A lysine on a helix, flanked by a phenylalanine and a tyrosine, marks this site on the single-stranded DNA-binding protein of a 16SrIII phytoplasma. The binder is a nanobody. All structures and binding outcomes here are computed predictions, not laboratory measurements.

Target sequence: MINKVILVGRITKDPELYFINGNIPLVRFILAVNRNFINNEGDKEADFIRCVVWNKIAENLFKYVVKGSLIGVEGRIKVNVIDKDKEEKKFITEVQCQSIQYLDFKKEK

Starting nanobody: EVQLQESGGGLVQAGGSLRLSCAASGSSGNILVMGWYRQAPGKQREVVAVIFKDGRPRYVDSVKGRFTISRDNAKNTVYLQMNSLKPEDTAVYYCNVVISIRNGIEEWGKGTLVTVSS

Backbone model:
């Protein structure tokens, strides 16, 4: 079944690199994606999208980007279920990143 | 072509300190990111710390508070001050420089061995 996400946005914080099960690198981050319009109050709104990236791509993200870096993301949607206090389920939607494009070259000069 | 010269490795007792240096020569311009990686026996090479051109450092959690990365842009040299060393820090440490993120252009040093004895 088709499951594809393509986003361009800015990372909201410096990436943190974690290692799962001893040796698997992982970065979780929030991507701020601006909407293409200005609301009635004259403000530009953004969507804040949970993203996760693994392995070599995670290490590259950690090495290449800082807060505010512009990146392109290709990946898929994953929905996680978290049981909270056994009485309430919580659904967390994340983009599993499959590739990253680094787009903010002018700010790196 | 950029050439990297590492120095400062050696044998040290647990709790001790070492300072690694890596000088880049033959540079034809802008080194965006400098960093240190390490490879322990039987493990994959992993990032330890990086430092951006503006001096902003970034560390993996296992070395935060113990290691300090710095760079001297005038000398194209990156340093790693390693304090409170543990036997699990034993590895070959590699210098890395990033010339172009977009084109994936990087250069690697030949490595310097750090051995931490108990």
């Amino acid at each position: 079944m088709i499951n594809k996400v393509i986003l361009v946005g800015r990372i909201t914080k410096d990436p943190e690199l974690y290692f799962i099960n001893g040796n698997i690198p992982l970065v979780r981050f929030i991507l701020a994606v601006n909407r293409n319009f200005i609301n009635n109050e004259g403000d530009k709104e953004a969507d804040f999208i949970r993203c996760v990236v693994w392995n070599k791509i995670a290490e590259n993200l950690f090495k290449y980007v800082v807060k505010g870096s512009l990146i392109g993301v290709e990946g898929r949607i994953k929905v996680n279920v978290i049981d909270k206090d056994k009485e309430e389920k919580k659904f967390i939607t994340e983009v599993q990143c499959q590739s990253i494009q680094y787009l903010d070259f002018k700010k790196e000069k | 072509e950029v050439q990297l010269q590492e120095s400062g490795g050696g044998l040290v007792q647990a709790g001790g300190s070492l300072r690694l240096s890596c000088a880049a020569s033959g540079s034809s311009g802008n080194i965006l990111v400098m960093g240190w990686y390490r490879q322990a026996p039987g493990k994959q090479r992993e990032v330890v710390a990086v430092i951006f051109k503006d001096g902003r450092p970034r560390y993996v959690d296992s070395v935060k508070g113990r290691f300090t990365i710095s760079r001297d842009n005038a000398k194209n040299t990156v340093y790693l001050q390693m304090n409170s060393l543990k036997p699990e820090d034993t590895a070959v440490y590699y210098c890395n420089v990033v010339i172009s993120i977009r084109n994936g252009i990087e250069e690697w040093g030949k490595g310097t061995l750090v051995t931490v004895s108990s």

Numbering runs sequentially along each chain, not by an antibody scheme, so those three target residues are Phe62, Lys63 and Tyr64. Each mutant alters the parent sequence, the best nanobody so far, and is compared with it.

## Mutant 1

How does predicted affinity respond to F52Y+R102E?

It falls. In the parent sequence, Phe52 in CDR2 rests on target Lys63 and Val66, and Arg102 in CDR3 on target Phe105. The mutant cannot be placed reliably, and neither the added hydroxyl nor the reversed charge can be blamed alone.

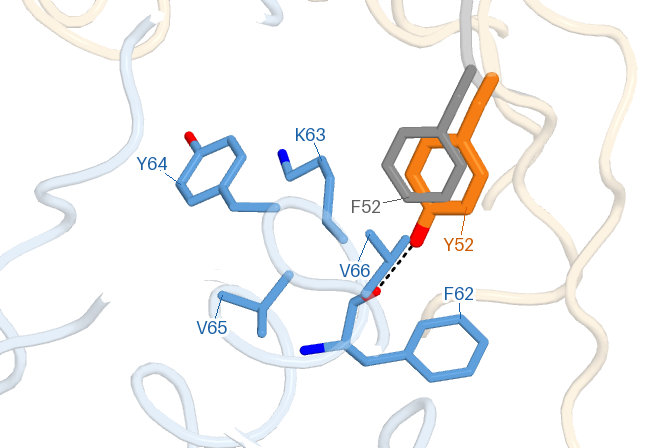
F52Y is shown near target Lys63 and Val66, with the old side chain gray, the new one orange and target residues blue. In every panel, a dashed line is a polar contact in that particular model; the text follows the consensus of the predictions, so the two can differ.

## Mutant 2

If the parent sequence acquires I101Y, which way does binding move?

Downward, by prediction. Ile101 in CDR3 lies against target Tyr64 and Tyr102. With tyrosine there is no dependable model of the complex, perhaps because its larger ring fits poorly beside theirs.

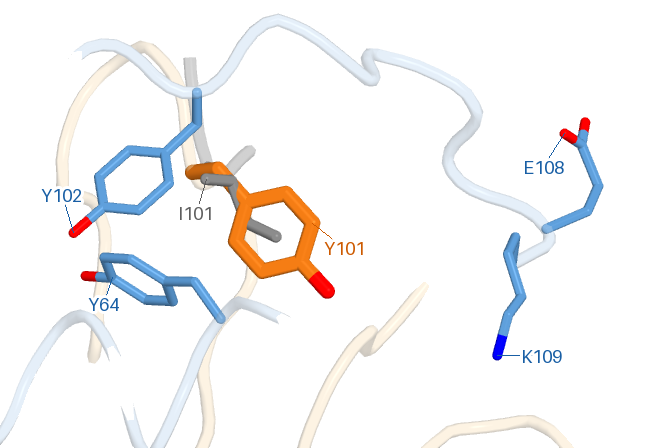
I101Y is shown with target Tyr64, Tyr102, Glu108 and Lys109.

## Mutant 3

How does R56F rate as a change?

Very harmful to predicted binding. Arg56 in CDR2 leans on target Val66. Phenylalanine might seem a natural partner for valine, yet the nanobody's placement becomes uncertain. A rigid ring may fit badly where a flexible chain can adjust.

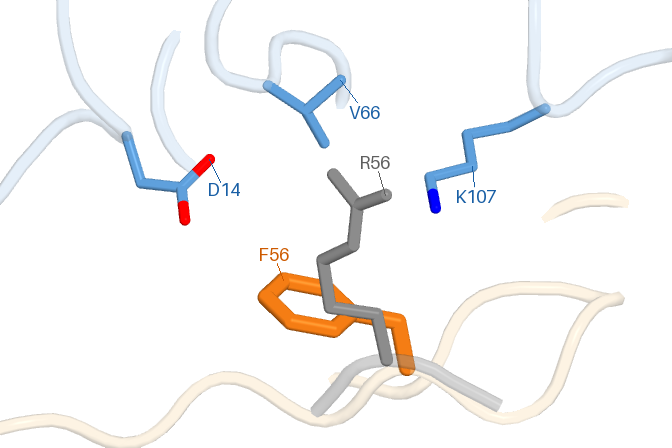
R56F appears with target Asp14, Val66 and Lys107.

## Mutant 4

In what direction, if any, does F52R move binding?

Upward, as modelled. Arginine gives up phenylalanine's packing on target Lys63, keeps Val66 and hydrogen-bonds to the backbone of Tyr64. Its long stem and polar tip probably suit a spot offering both nonpolar surface and a backbone oxygen. Elsewhere, binder Val33, Val47 and Val60 gain contacts with target Lys63, Glu59 and Phe19, respectively. F52R joins the parent sequence.

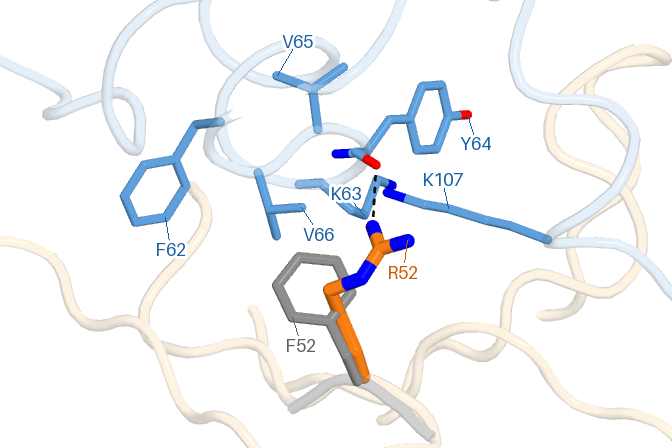
F52R is shown beside target Phe62 through Val66 and Lys107.

## Mutant 5

What happens to predicted affinity with V50T+Y59F?

It falls sharply. In CDR2, position 50 still meets target Lys63, and position 59 still grazes target Phe62. Binder Arg56 regains packing on target Val66, but the binder's Arg58, Val33 and Val47 lose their salt bridge to target Asp14 and packing on Lys63 and Glu59, respectively. This suggests a shifted interface, though the two changes cannot be separated.

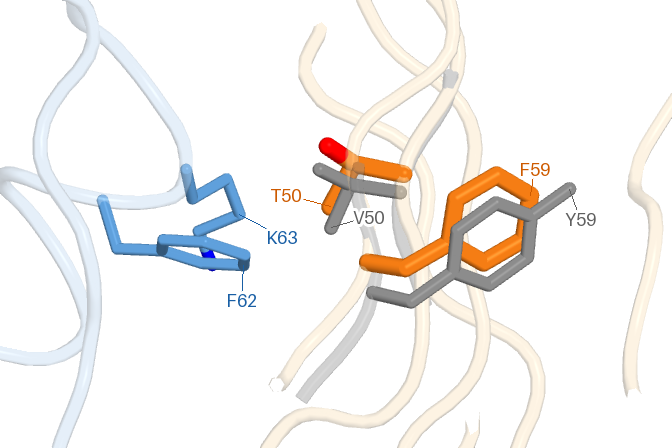
V50T+Y59F is shown with target Phe62 and Lys63.

## Mutant 6

Suppose the parent sequence takes on R56L: where does binding go?

It is predicted to stay about level, and the change is not kept. Arg56 now only brushes target Val66, as does leucine. The charge seems dispensable, so the earlier trouble with phenylalanine may reflect shape.

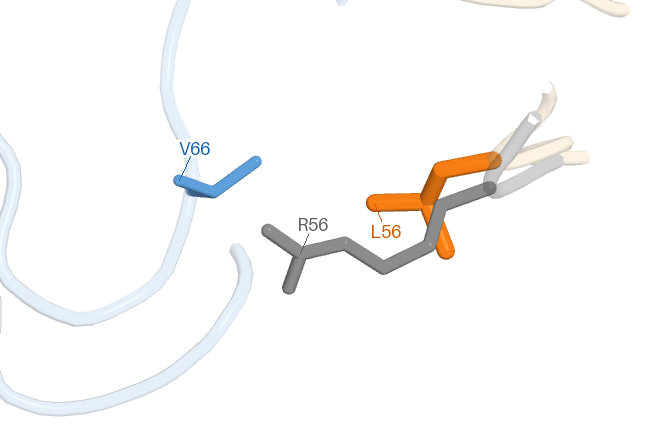
R56L appears beside target Val66.

## Mutant 7

How should E106R be rated?

Severely harmful, by prediction. Glu106 in CDR3 forms a salt bridge with target Lys63 and a hydrogen bond with target Tyr64. Arginine would put positive charge beside that lysine, a likely reason no convincing complex emerges.

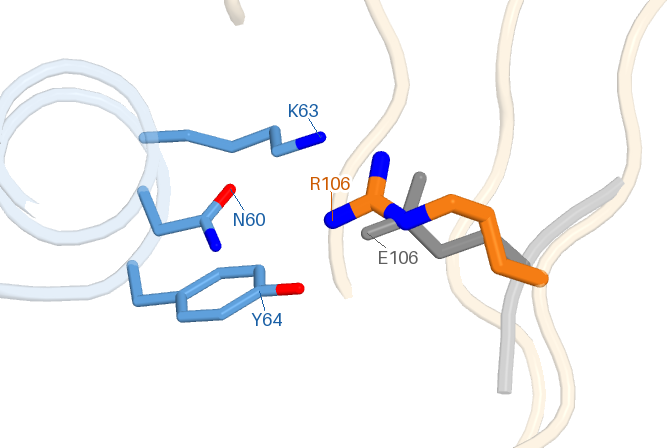
E106R is laid onto the earlier pose, near target Asn60, Lys63 and Tyr64.

## Mutant 8

Which way, if any, does S100P shift binding?

Far downward in the prediction, with no settled placement on the target. Ser100 in CDR3 has no lasting target contact, so contacts do not explain this. Proline restricts the backbone and may distort the loop carrying binder Ile101.

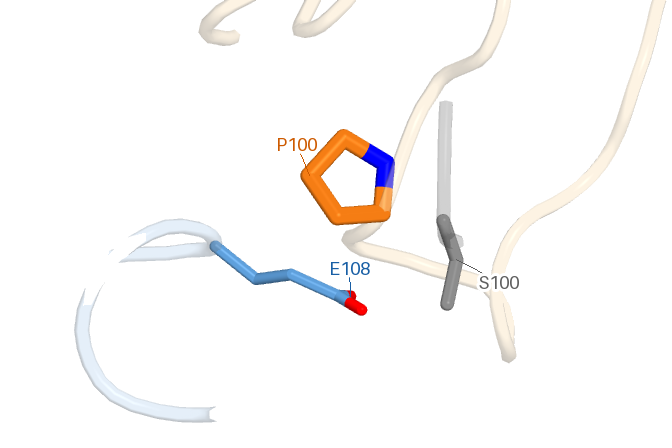
S100P is laid onto the earlier pose, near target Glu108.

## Mutant 9

What does L32Y+R58Y do to predicted affinity?

It lowers it greatly. Leu32 in CDR1 merely skims target Lys107. Arg58 in CDR2 packs against target Asp14, Pro15 and Phe62, pairs its charge with Asp14, and hydrogen-bonds to the backbone of Phe62 and Val65. The mutant has no trustworthy pose. Losing that network is a plausible cause, but L32Y may contribute.

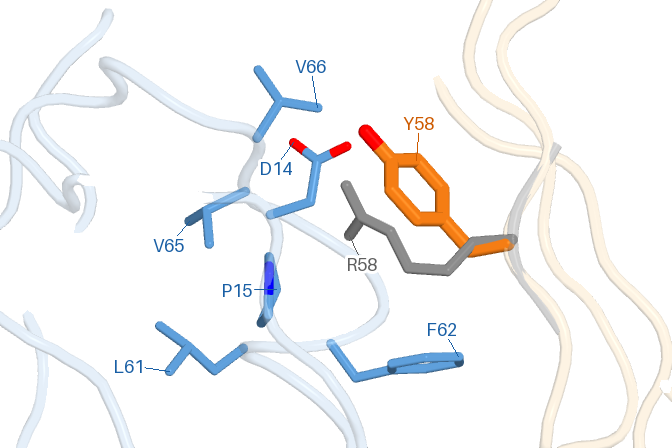
R58Y is laid onto the earlier pose, near target Asp14, Pro15, Phe62 and Val65.

## Mutant 10

If the parent sequence acquires I101F, where does binding head?

Downward, as computed. Phenylalanine keeps isoleucine's contact with target Tyr64 but loses Tyr102. Binder Val47, Val60 and Arg102 also part from target Glu59, Phe19 and Phe105. As with tyrosine, a ring seems to fit less well than a branched aliphatic chain.

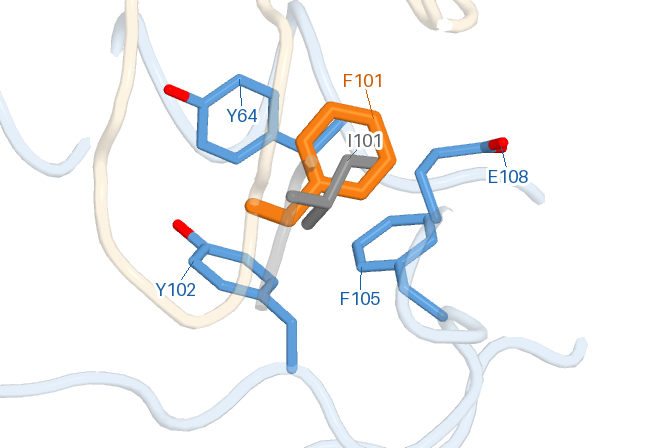
I101F is shown with target Tyr64, Tyr102, Phe105 and Glu108.

## Mutant 11

How does V33I rate?

Beneficial to predicted binding. Val33 in CDR1 touches target Lys63, while isoleucine, one carbon larger, also reaches target Tyr64. The extra bulk probably fills space against the helix. V33I is carried forward with F52R.

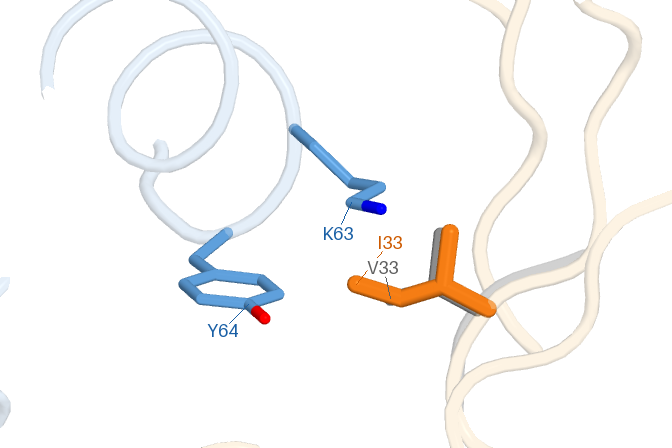
V33I appears beside target Lys63 and Tyr64.

## Mutant 12

In what direction, if any, does I105L move binding?

Predicted binding stays about where it is. Neither side chain at this CDR3 position holds a target contact, which fits the lack of effect. The parent sequence keeps isoleucine.

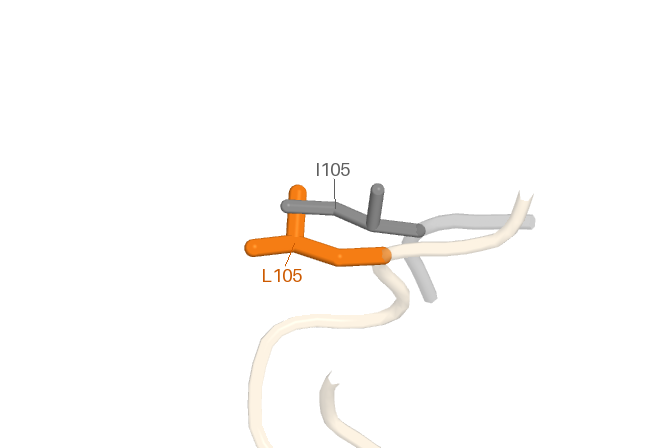
I105L is shown with no target residue near enough to draw.

## Mutant 13

How does predicted affinity respond to Y59L?

It holds roughly steady, and tyrosine stays. Both side chains only graze target Phe62, so the ring seems unnecessary. This casts suspicion on V50T in the earlier pair, without isolating it.

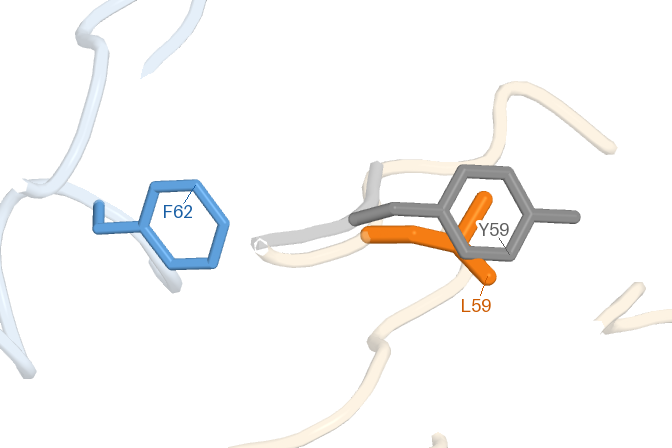
Y59L appears near target Phe62.

## Mutant 14

Suppose I101G enters the parent sequence: which way does binding go?

Steeply downward, by prediction. Isoleucine's packing on target Tyr64 and Tyr102 disappears, along with its backbone hydrogen bond to target Glu108, and glycine only brushes target Lys106. Among other shifts, binder Arg58 loses its salt bridge. Removing the side chain probably leaves a gap and loosens CDR3.

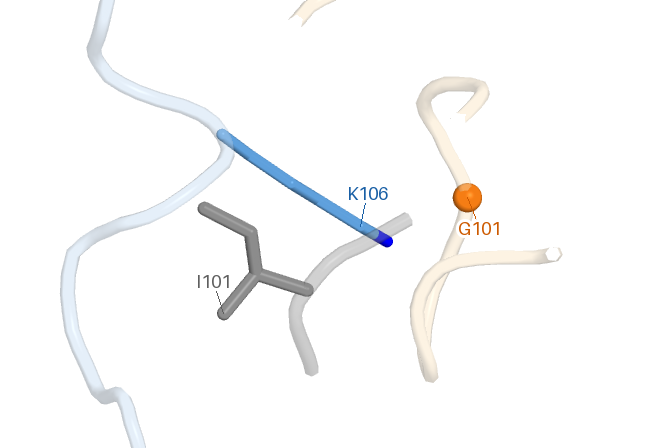
I101G is shown near target Lys106, with the old binder laid onto the new pose.

## Mutant 15

What rating does R52H+R58M earn?

Harmful, as modelled. His52 keeps target Val66 and packs against Tyr64, while its hydrogen bond moves from the backbone of target Tyr64 to that of Lys63. Met58 retains target Pro15 and Phe62 but lacks arginine's salt bridge and hydrogen bonds. Those polar losses may explain the drop, though neither change is tested alone.

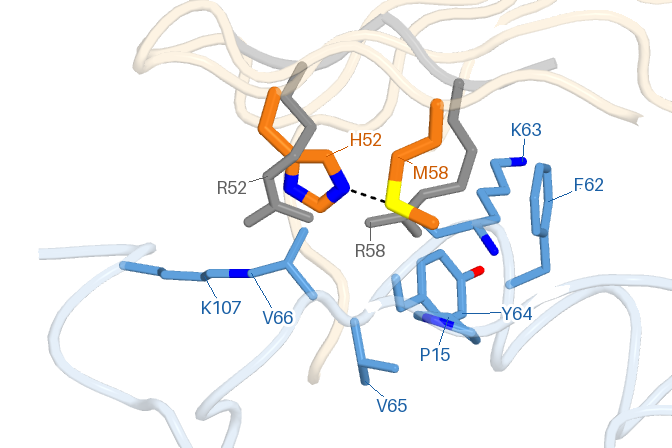
R52H+R58M is shown with target Pro15, Phe62 through Val66, and Lys107.

## Mutant 16

Which way, if any, does V98I move binding?

Downward, in the prediction. Val98 in CDR3 sits against target Lys63 and Tyr64, whereas isoleucine keeps only Tyr64. Binder Ile33 and Asn96 also lose hold of that lysine, although binder Tyr37 gains packing there. The extra carbon may crowd an already filled space.

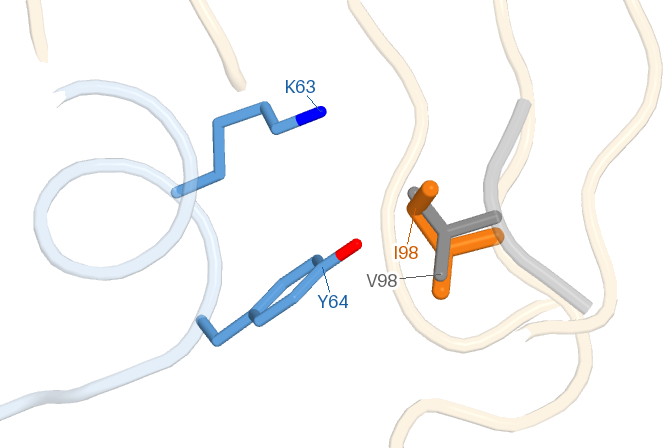
V98I appears beside target Lys63 and Tyr64.

## Mutant 17

What happens to predicted affinity with R58E?

It drops steeply. Of arginine's network, only packing on target Phe62 survives, and glutamate brings negative charge close to target Asp14. Repulsion and the lost polar bonds are the likely causes, and here position 58 is tested by itself.

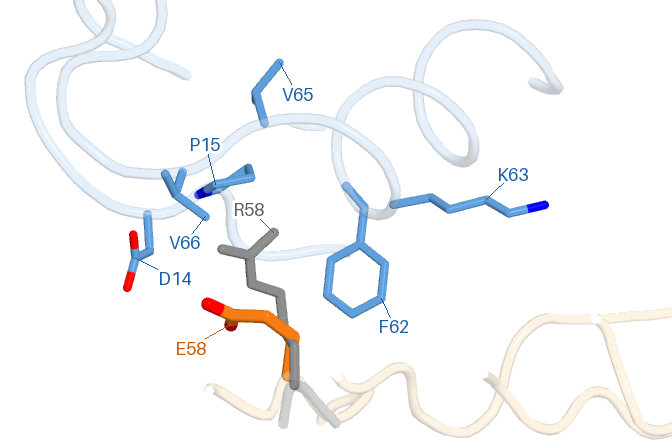
R58E is shown with target Asp14, Pro15, Phe62 and Val65.

## Mutant 18

If the parent sequence acquires G29F+G104Q, where does binding move?

Upward, by prediction, and both changes are kept. Position 29 in CDR1 has no persistent target contact before or after. In CDR3, Gln104 settles against target Tyr64 and Tyr102, where glycine has no stable contact. Covering those rings may help, but the gain belongs to the pair.

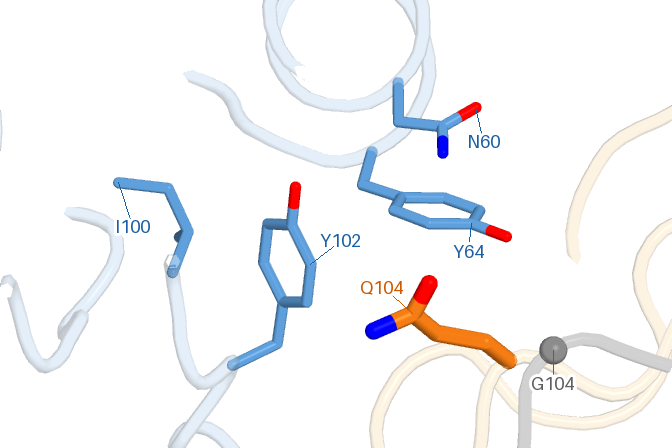
G104Q is shown with target Asn60, Tyr64, Ile100 and Tyr102.

## What the target wants

The best design carries G29F+V33I+F52R+G104Q and is predicted to bind far better than the starting nanobody, with a confidently modelled interface.

Final sequence: EVQLQESGGGLVQAGGSLRLSCAASGSSFNILIMGWYRQAPGKQREVVAVIRKDGRPRYVDSVKGRFTISRDNAKNTVYLQMNSLKPEDTAVYYCNVVISIRNQIEEWGKGTLVTVSS

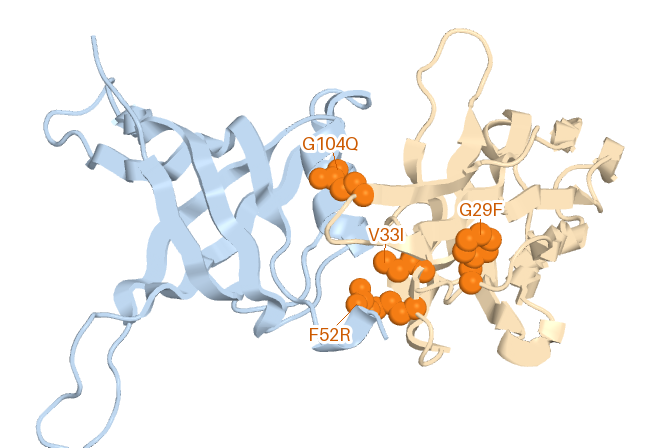
The whole final complex shows the target in pale blue, the binder in pale orange and side chains differing from the start as orange spheres.

The predictions favor matched charges and bonds to the target's backbone. Binder Arg58 pairs with target Asp14 and bonds to the backbone of Phe62 and Val65. Binder Glu106 engages target Lys63 and Tyr64, and binder Arg52 reaches the backbone of that tyrosine.

Around target Lys63, Tyr64 and Tyr102, they favor closely sized aliphatic side chains on the binder: isoleucine at 33 and 101, and valine at 98. Binder Gln104 extends this patch and is favored together with Phe29. Positions 56, 59 and 105 of the binder tolerate leucine.

They disfavor reversed charges at binder positions 58 and 106, aromatic rings or glycine at 101, phenylalanine at 56, isoleucine at 98, proline at 100 and the V50T+Y59F pair.